The starting design was a 94-residue helical minibinder set against an acyl carrier protein from Actinomycetes.

Target sequence: MSLTTEQLIADVADVLYIEPKEIDYELSLRDQGMDSVRLMDLVERWRTAGLDRIDFITLAEDSRLAHWIEVVEKLQAGEEVAS

Starting binder: PSRRERRRLIRMLRRFLRRFKELVKRAVEKHLRENPDLSREEIRELRKKTKAFLREHKREIEEYAKRPNLTEDSVRRFIDKQFEDLFEFVKENM

The predicted pose of the binder on its target:
């Protein structure tokens, strides 16, 4: 597992300069201080951590933390399935 | 803005341009992998449109960087607008 949910949440809080408990999971992160620069920083960080297939456009299309958690969980589960 | 702050903002724009180019290249490569039946003509047209898109946005970023009144907020908003154009480009062509 390249990125735990706990670490994902901490990374988001870090780029927003807030505490993890302050994040609203269902409100768009763009309404909580996220922008494209911060998102690209996160994508680069997560690719370095091993999520090579994480996709900026997918995250930007729906920028709720709940959605991002789901996307990352699916990516890491999908790494085990060859077709 | 101070000379130090302006230099930082210019570095932010340069890093953005590099990342923007990489993102476009990744989007094109993903599209080609997902659509192996694209004809040579379709691939050529996509590459032509992509080259033109990148050339125009590079020009816009370079002109924006010359502005004397850059602020962190204005630079971040400018970058957001460039990504909005990218999302539209991808939707229309990929």
């Amino acid at each position: 597992m390249s990125l735990t949910t706990e670490q994902l949440i901490a990374d988001v809080a870090d780029v927003l300069y807030i505490e993890p408990k302050e994040i609203d999971y269902e409100l768009s992160l763009r309404d909580q201080g996220m922008d494209s620069v911060r998102l690209m920083d996160l994508v680069e960080r997560w690719r370095t951590a091993g999520l090579d297939r994480i996709d900026f456009i997918t995250l930007a299309e729906d920028s709720r933390l709940a959605h991002w958690i789901e996307v990352v969980e699916k990516l890491q589960a999908g790494e085990e399935v060859a077709s | 803005p101070s000379r130090r702050e302006r230099r930082r903002l210019i570095r932010m724009l340069r890093r953005f341009l590099r990342r923007f180019k990489e993102l476009v290249k990744r989007a094109v490569e993903k599209h080609l992998r997902e659509n192996p039946d694209l004809s040579r003509e379709e691939i050529r047209e996509l590459r032509k449109k992509t080259k033109a898109f990148l050339r125009e946005h590079k020009r816009e970023i370079e002109e924006y960087a010359k502005r004397p009144n850059l602020t962190e907020d204005s630079v971040r908003r400018f970058i957001d607008k460039q990504f909005e154009d990218l999302f539209e480009f991808v939707k229309e062509n990929m």

The binder sat on the target with its first and third helices. From helix 1, Arg19 reached the target's Met40, Asp41 and Glu44, Leu23 lay against target Phe56, and Arg26 met target Arg47 and Asp52. From helix 3, Arg76 and Ile79 covered target Val37, and Asp80 paired with target Arg30 and Ser36. Further along, Phe83, Phe87 and Val90 spread over a largely nonpolar surface that included the target's Met40, Phe56, Ile57 and Ala60.

All structures and outcomes here came from computation, with no affinity ever measured. Each variant was made from the best design up to that point, called the baseline, and compared with it.

## Variant 1: positions 76 and 83

The changes p.Arg76Asn and p.Phe83Tyr both fell in helix 3. Arg76 had formed a salt bridge with target Asp35 and rested on target Val37, while Phe83 had nestled against the target's Ser36, Met40 and Phe56. The variant was predicted to bind less strongly than the baseline.

Asn76 only grazed target Val37, and Tyr83 lost target Met40. Either the missing salt bridge or a hydroxyl in nonpolar surroundings could have been responsible.

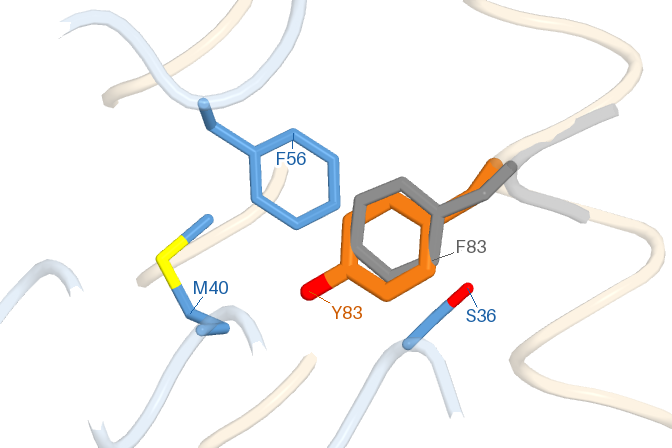
The change p.Phe83Tyr near target Ser36, Met40 and Phe56, with the old side chain gray, the new one orange and target residues blue. Dashes in these pictures mark polar contacts in a single prediction; a bond that most other predictions lack is treated as absent in the text.

## Variant 2: positions 76 and 83

With p.Arg76Ala and p.Phe83Met, the same partners of target Asp35 and Phe56 were replaced differently. The modelled complex was much looser than with the baseline.

Ala76 made no lasting contact, and Met83 kept target Met40 and Phe56 but lost Ser36. New packing by binder Phe16 and Leu86 apparently could not make up for losing the charge and the ring together.

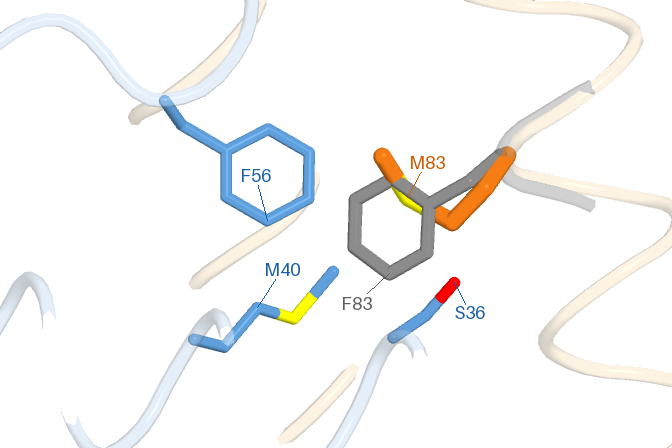
The change p.Phe83Met beside target Ser36, Met40 and Phe56.

## Variant 3: positions 34 and 87

This variant combined p.Glu34Leu in helix 1 with p.Phe87Glu in helix 3. Glu34 had no consistent partner, whereas Phe87 had lain across the target's Phe56, Ile57 and Ala60. The pair left the design a stronger predicted binder, and it became the baseline.

Leu34 leaned on target Glu80, Glu87 brushed target Arg30 and Ala60, and binder Lys30 gained a salt bridge to target Asp55. The gains along helix 1 may have outweighed the lost aromatic packing, though neither change could be credited alone.

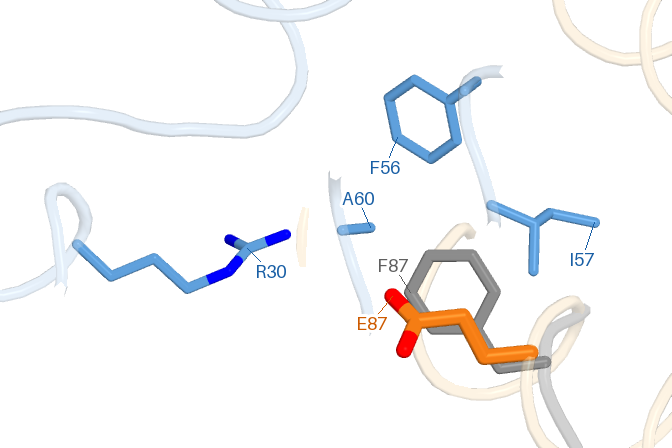
The change p.Phe87Glu with target Arg30, Phe56, Ile57 and Ala60.

## Variant 4: position 64

The change p.Tyr64Glu replaced a helix 2 residue that had no regular contact with the target. Once it was introduced, predicted binding became neither tighter nor weaker, and the baseline stood.

Glu64 found no partner either, so the position probably lay too far from the interface to matter.

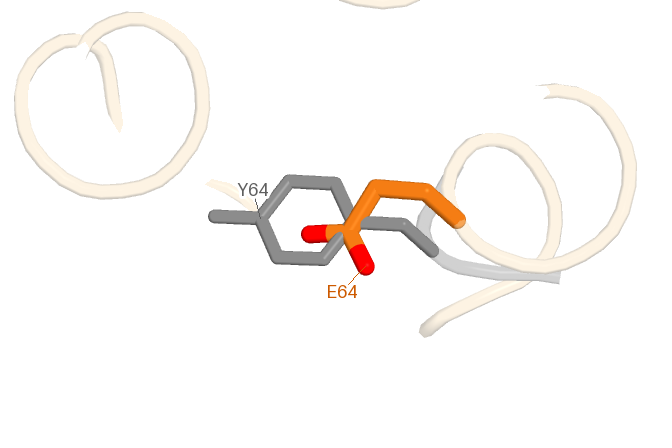
The change p.Tyr64Glu, with no target residue near enough to draw.

## Variant 5: positions 26 and 90

Here p.Arg26Tyr came with p.Val90Ile. Arg26 had lain against target Arg47, despite their like charges, and hydrogen-bonded to the backbone of target Asp52. Val90 had touched target Ile57. The variant was expected to bind less strongly than the baseline.

Tyr26 instead met the target's Arg53 backbone and Asp55, while Ile90 kept valine's partner. The rearrangement at position 26 was the more obvious suspect, but it was not isolated.

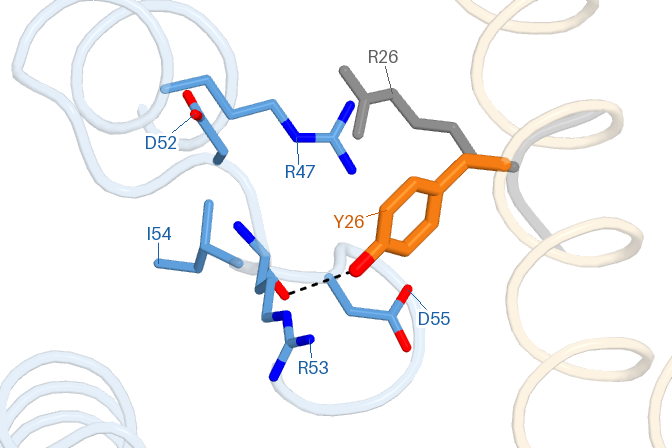
The change p.Arg26Tyr among target Arg47, Asp52, Arg53, Ile54 and Asp55.

## Variant 6: positions 34 and 83

The changes p.Leu34Asn and p.Phe83Ser made two nonpolar side chains polar. Leu34 had rested on target Glu80, and Phe83 on target Ser36, Met40 and Phe56. The complex was predicted to be far looser than with the baseline.

The binder could not be placed reliably, so no new contacts could be read. Serine was plausibly too small and polar to cover the surface beneath the ring.

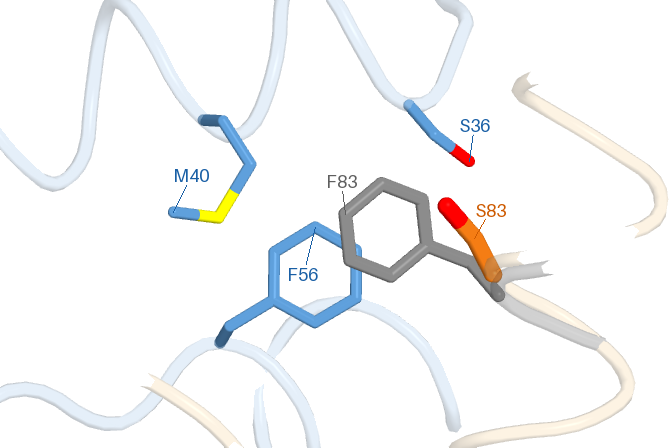
The change p.Phe83Ser, laid onto the earlier design's pose, with target Ser36, Met40 and Phe56.

## Variant 7: position 19

The single change p.Arg19Leu replaced an arginine that had touched target Met40 and formed salt bridges with target Asp41 and Glu44. It left the design a weaker binder in the prediction.

Leu19 kept only the Met40 contact. Elsewhere, binder Glu22 gained a salt bridge to target Arg47, while binder Lys30 and Val90 let go of target Asp55 and Ile57. The acidic pair on the target seemed to need a positive partner, which leucine could not supply.

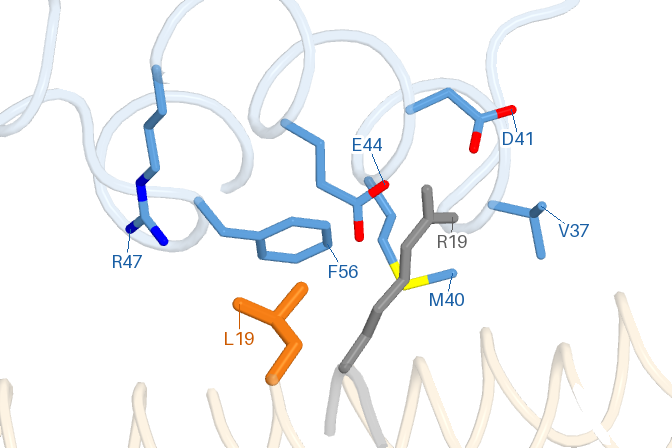
The change p.Arg19Leu with target Val37, Met40, Asp41, Glu44, Arg47 and Phe56.

## Variant 8: positions 19 and 30

Both p.Arg19His and p.Lys30Ser lay in helix 1. Arg19 had paired with target Asp41 and Glu44, and Lys30 with target Asp55 and the backbone of target Val81. With these introduced, predicted binding became much weaker.

Neither new residue held a contact, and the binder shifted on the target. Both side chains were shorter and largely uncharged, which likely removed the salt bridges that had positioned the helix.

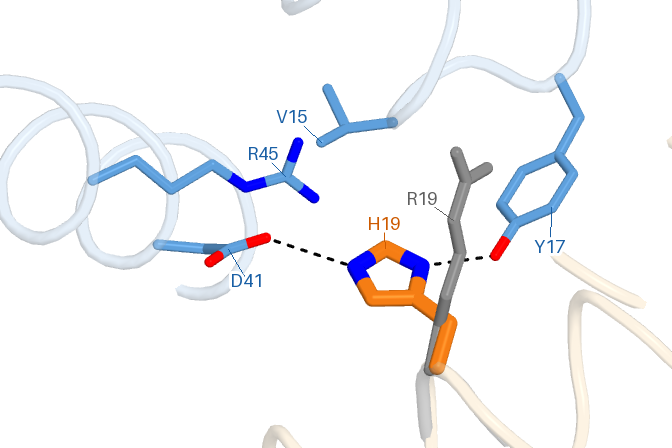
The change p.Arg19His, with the old binder laid onto the new pose, near target Val15, Tyr17, Asp41 and Arg45.

## Variant 9: positions 33 and 83

This time p.Arg33Asp accompanied p.Phe83Tyr. Arg33, in helix 1, had lain along target Arg53 and bridged to target Glu80, while Phe83 had covered target Ser36, Met40 and Phe56. The variant was computed to bind far less strongly than the baseline.

The binder took a different pose, with Asp33 unengaged and Tyr83 on target Val37 and Arg38. Repulsion from target Glu80 may have compounded a poor fit for tyrosine.

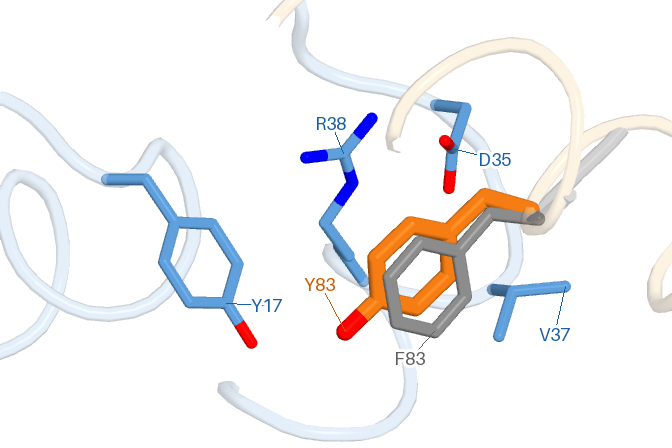
The change p.Phe83Tyr, with the old binder laid onto the new pose, near target Tyr17, Asp35, Val37 and Arg38.

## Variant 10: position 87

The change p.Glu87Arg reversed the charge of a residue that had skimmed target Arg30 and Ala60. The modelled complex was about as tight as with the baseline, so Glu87 stayed.

Arg87 lay against target Ala60, hydrogen-bonded to its backbone and formed a salt bridge with target Glu61. These added contacts brought no clear gain, perhaps because water competes well for polar groups at an interface's edge.

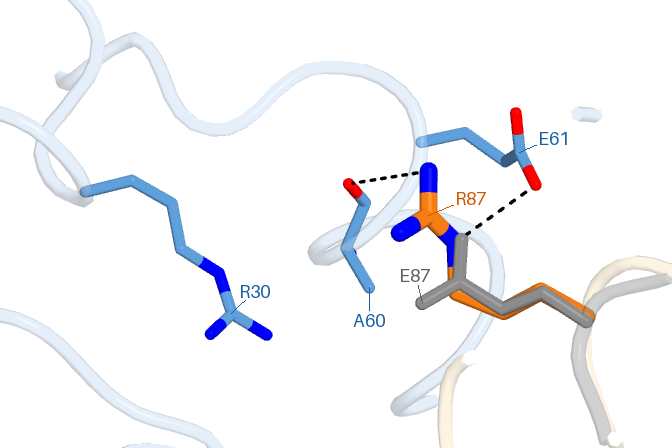
The change p.Glu87Arg beside target Arg30, Ala60 and Glu61.

## Variant 11: position 16

In helix 1, p.Phe16Asn replaced a ring with no persistent target contact. The change left the design a stronger predicted binder and was carried forward.

Asn16 made only glancing contact with target Val37. Removing an underused hydrophobic group might have helped, but the contacts did not explain the gain.

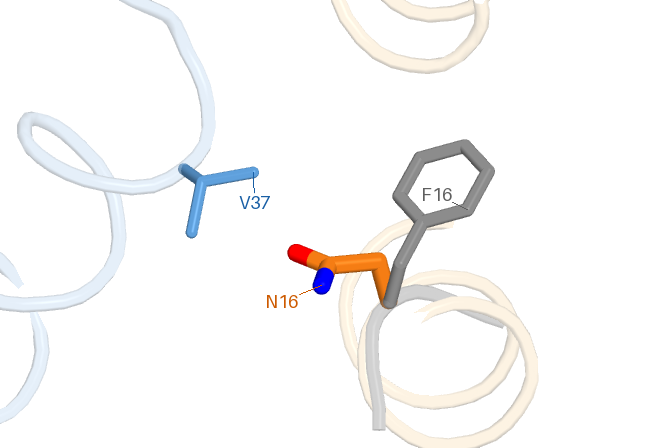
The change p.Phe16Asn near target Val37.

## Variant 12: positions 30 and 79

The changes p.Lys30Met and p.Ile79Met put a methionine in each contacting helix. Lys30 had bridged to target Asp55 and hydrogen-bonded to target Val81 and Ser83, while Ile79 had sat on target Val37. Once both were in, the design became a far weaker predicted binder.

No dependable pose emerged. Methionine could not reproduce lysine's polar bonds and is more flexible than isoleucine, so either change may have contributed.

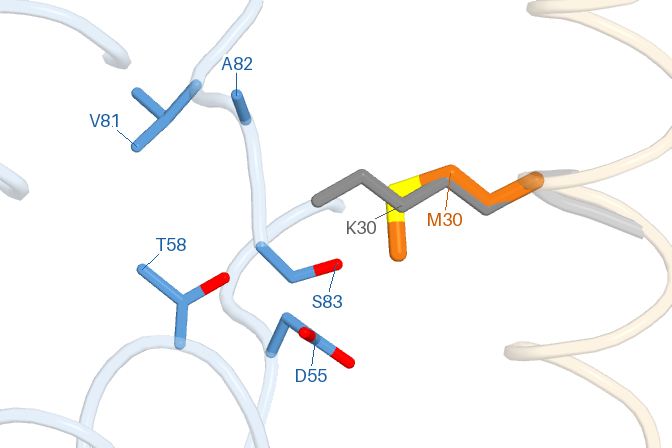
The change p.Lys30Met, laid onto the earlier design's pose, with target Asp55, Thr58, Val81, Ala82 and Ser83.

## Variant 13: positions 26 and 83

This variant carried p.Arg26Lys and p.Phe83Pro. Arg26 had lain on target Arg47 and held target Asp52 through a salt bridge and a backbone hydrogen bond. Phe83 had occupied the target's Ser36, Met40 and Phe56 patch. The variant was predicted to bind much less strongly than the baseline.

Its placement on the target was uncertain. Proline removed the ring and probably distorted helix 3, though lysine's share could not be separated.

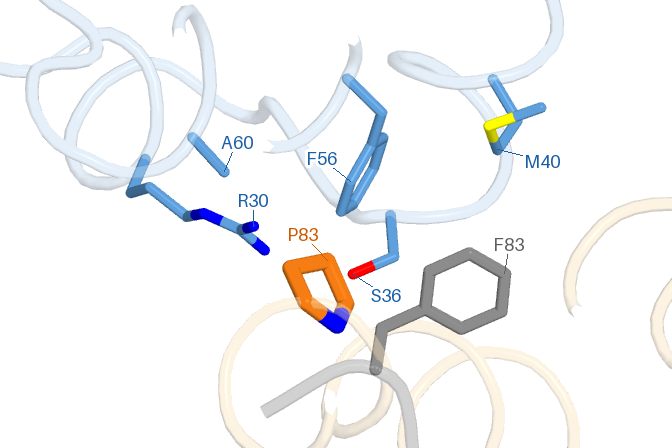
The change p.Phe83Pro, laid onto the earlier design's pose, with target Arg30, Ser36, Met40, Phe56 and Ala60.

## Variant 14: position 83

On its own, p.Phe83Lys put a charge where the ring had met target Ser36, Met40 and Phe56. The computed complex was far looser than with the baseline.

Lys83 made no stable contact, and packing was also lost between binder Arg19 and target Glu44, and between binder Leu86 and target Ile57. This variant isolated position 83 and suggested that the patch needed a close nonpolar fit, consistent with every earlier replacement there.

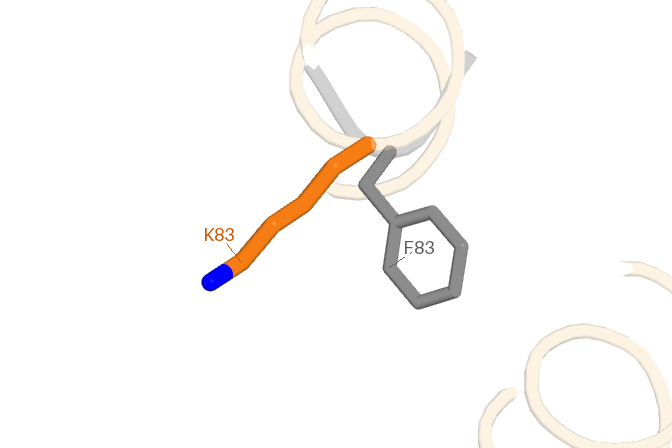
The change p.Phe83Lys, with the old binder laid onto the new pose and no target residue near enough to draw.

## Variant 15: position 12

The change p.Met12Gly removed a helix 1 side chain that had no sustained contact with the target. It left the design a much weaker binder by prediction.

Gly12 had no partner either, and binder Lys30 even gained a hydrogen bond to target Thr58, so the contacts offered no explanation. Glycine favors helices poorly and may have destabilized this one.

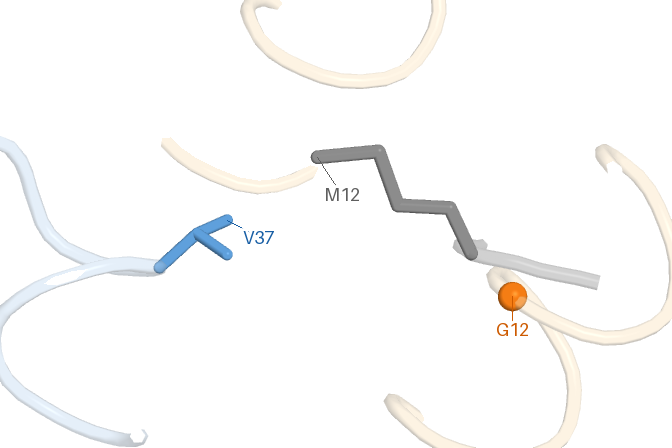
The change p.Met12Gly near target Val37.

## Variant 16: positions 26 and 80

Here p.Arg26Met was paired with p.Asp80Ser. Arg26 had engaged target Arg47 and Asp52. Asp80 had bridged to target Arg30 and hydrogen-bonded to both the side chain and backbone of target Ser36. With the two changes made, expected binding became far weaker.

Met26 kept target Arg47 but lost Asp52, and Ser80 hardly reached target Asp35 and Ser36. Binder Glu87 took over the bridge to target Arg30, which apparently could not replace the lost polar anchors.

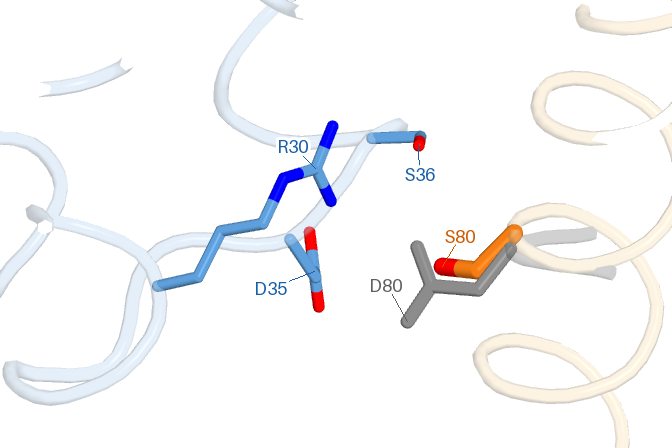
The change p.Asp80Ser beside target Arg30, Asp35 and Ser36.

## Variant 17: positions 34 and 80

The changes p.Leu34Val and p.Asp80Asn shortened the residue lying on target Glu80 and neutralized the one holding target Arg30 and Ser36. The variant was modelled as binding far less strongly than the baseline.

Val34 lost its contact, and binder Arg76 came off target Val37. Asn80 still hydrogen-bonded to both partners, but the salt bridge again passed to binder Glu87. The charge at position 80 may therefore have mattered, although the shorter residue at 34 could also have been costly.

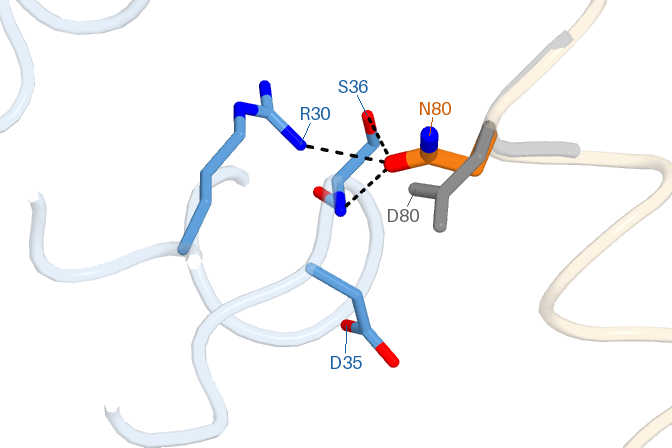
The change p.Asp80Asn beside target Arg30, Asp35 and Ser36.

## Variant 18: positions 23 and 82

This variant joined p.Leu23Glu in helix 1 to p.Gln82Met in helix 3. Leu23 had touched target Phe56, and Gln82 had no regular partner. The complex was predicted to be tighter than with the baseline, and both changes were kept.

Glu23 lay against target Met40 and Phe56, hydrogen-bonded to the latter's backbone and formed a salt bridge with target Arg47. Met82 remained unengaged, while binder Arg19, Lys30 and Glu87 added contacts. Glutamate plausibly suited a spot where nonpolar surface bordered a positive charge, but an indirect contribution from Met82 could not be excluded.

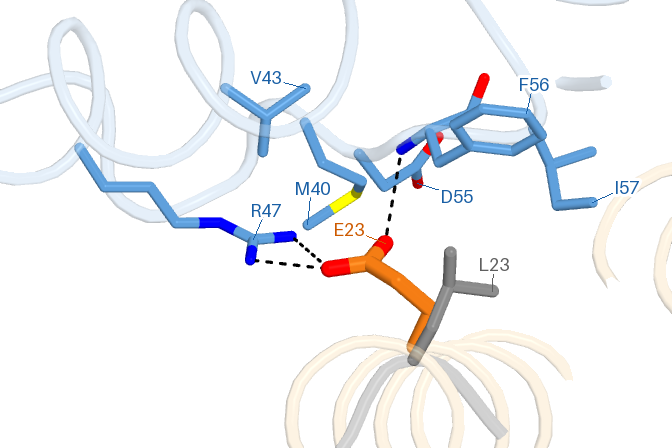
The change p.Leu23Glu among target Met40, Val43, Arg47, Asp55, Phe56 and Ile57.

## The resulting design

Variant 18 was the best overall, with a confidently modelled interface and far stronger predicted binding than the start. It carried p.Phe16Asn, p.Leu23Glu, p.Glu34Leu, p.Gln82Met and p.Phe87Glu.

Final binder: PSRRERRRLIRMLRRNLRRFKEEVKRAVEKHLRLNPDLSREEIRELRKKTKAFLREHKREIEEYAKRPNLTEDSVRRFIDKMFEDLEEFVKENM

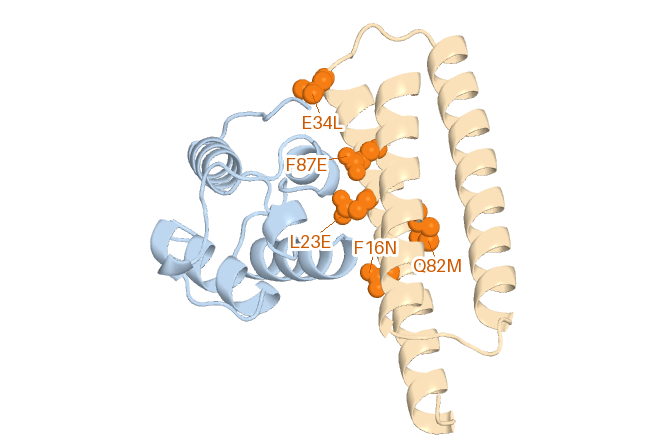
The whole final complex, with the target pale blue, the binder pale orange and side chains that differ from the start as orange spheres.

## What this target wanted

On helix 3, the predictions favored phenylalanine at binder position 83, over target Met40 and Phe56, with nonpolar residues at 79, 86 and 90 covering target Val37 and Ile57. They also favored Asp80 against target Arg30 and Ser36, and Arg76 against target Asp35, although those two were only changed alongside other positions.

On helix 1, they favored matched charges, most clearly Arg19 for target Asp41 and Glu44. Paired changes also supported binder Glu23, Arg26, Lys30 and Arg33 opposite the target's Arg47, Asp52, Asp55 and Glu80, respectively, with binder Leu34 alongside. Asparagine was preferred to phenylalanine at 16, while positions 64 and 87 tolerated a change of charge.

The predictions argued against replacing the ring at 83, removing the anchoring charges, or putting proline or glycine into the contacting helices. Even binder Met12, which settled on target Val37 in the final model, had been worth keeping when it appeared to be doing nothing.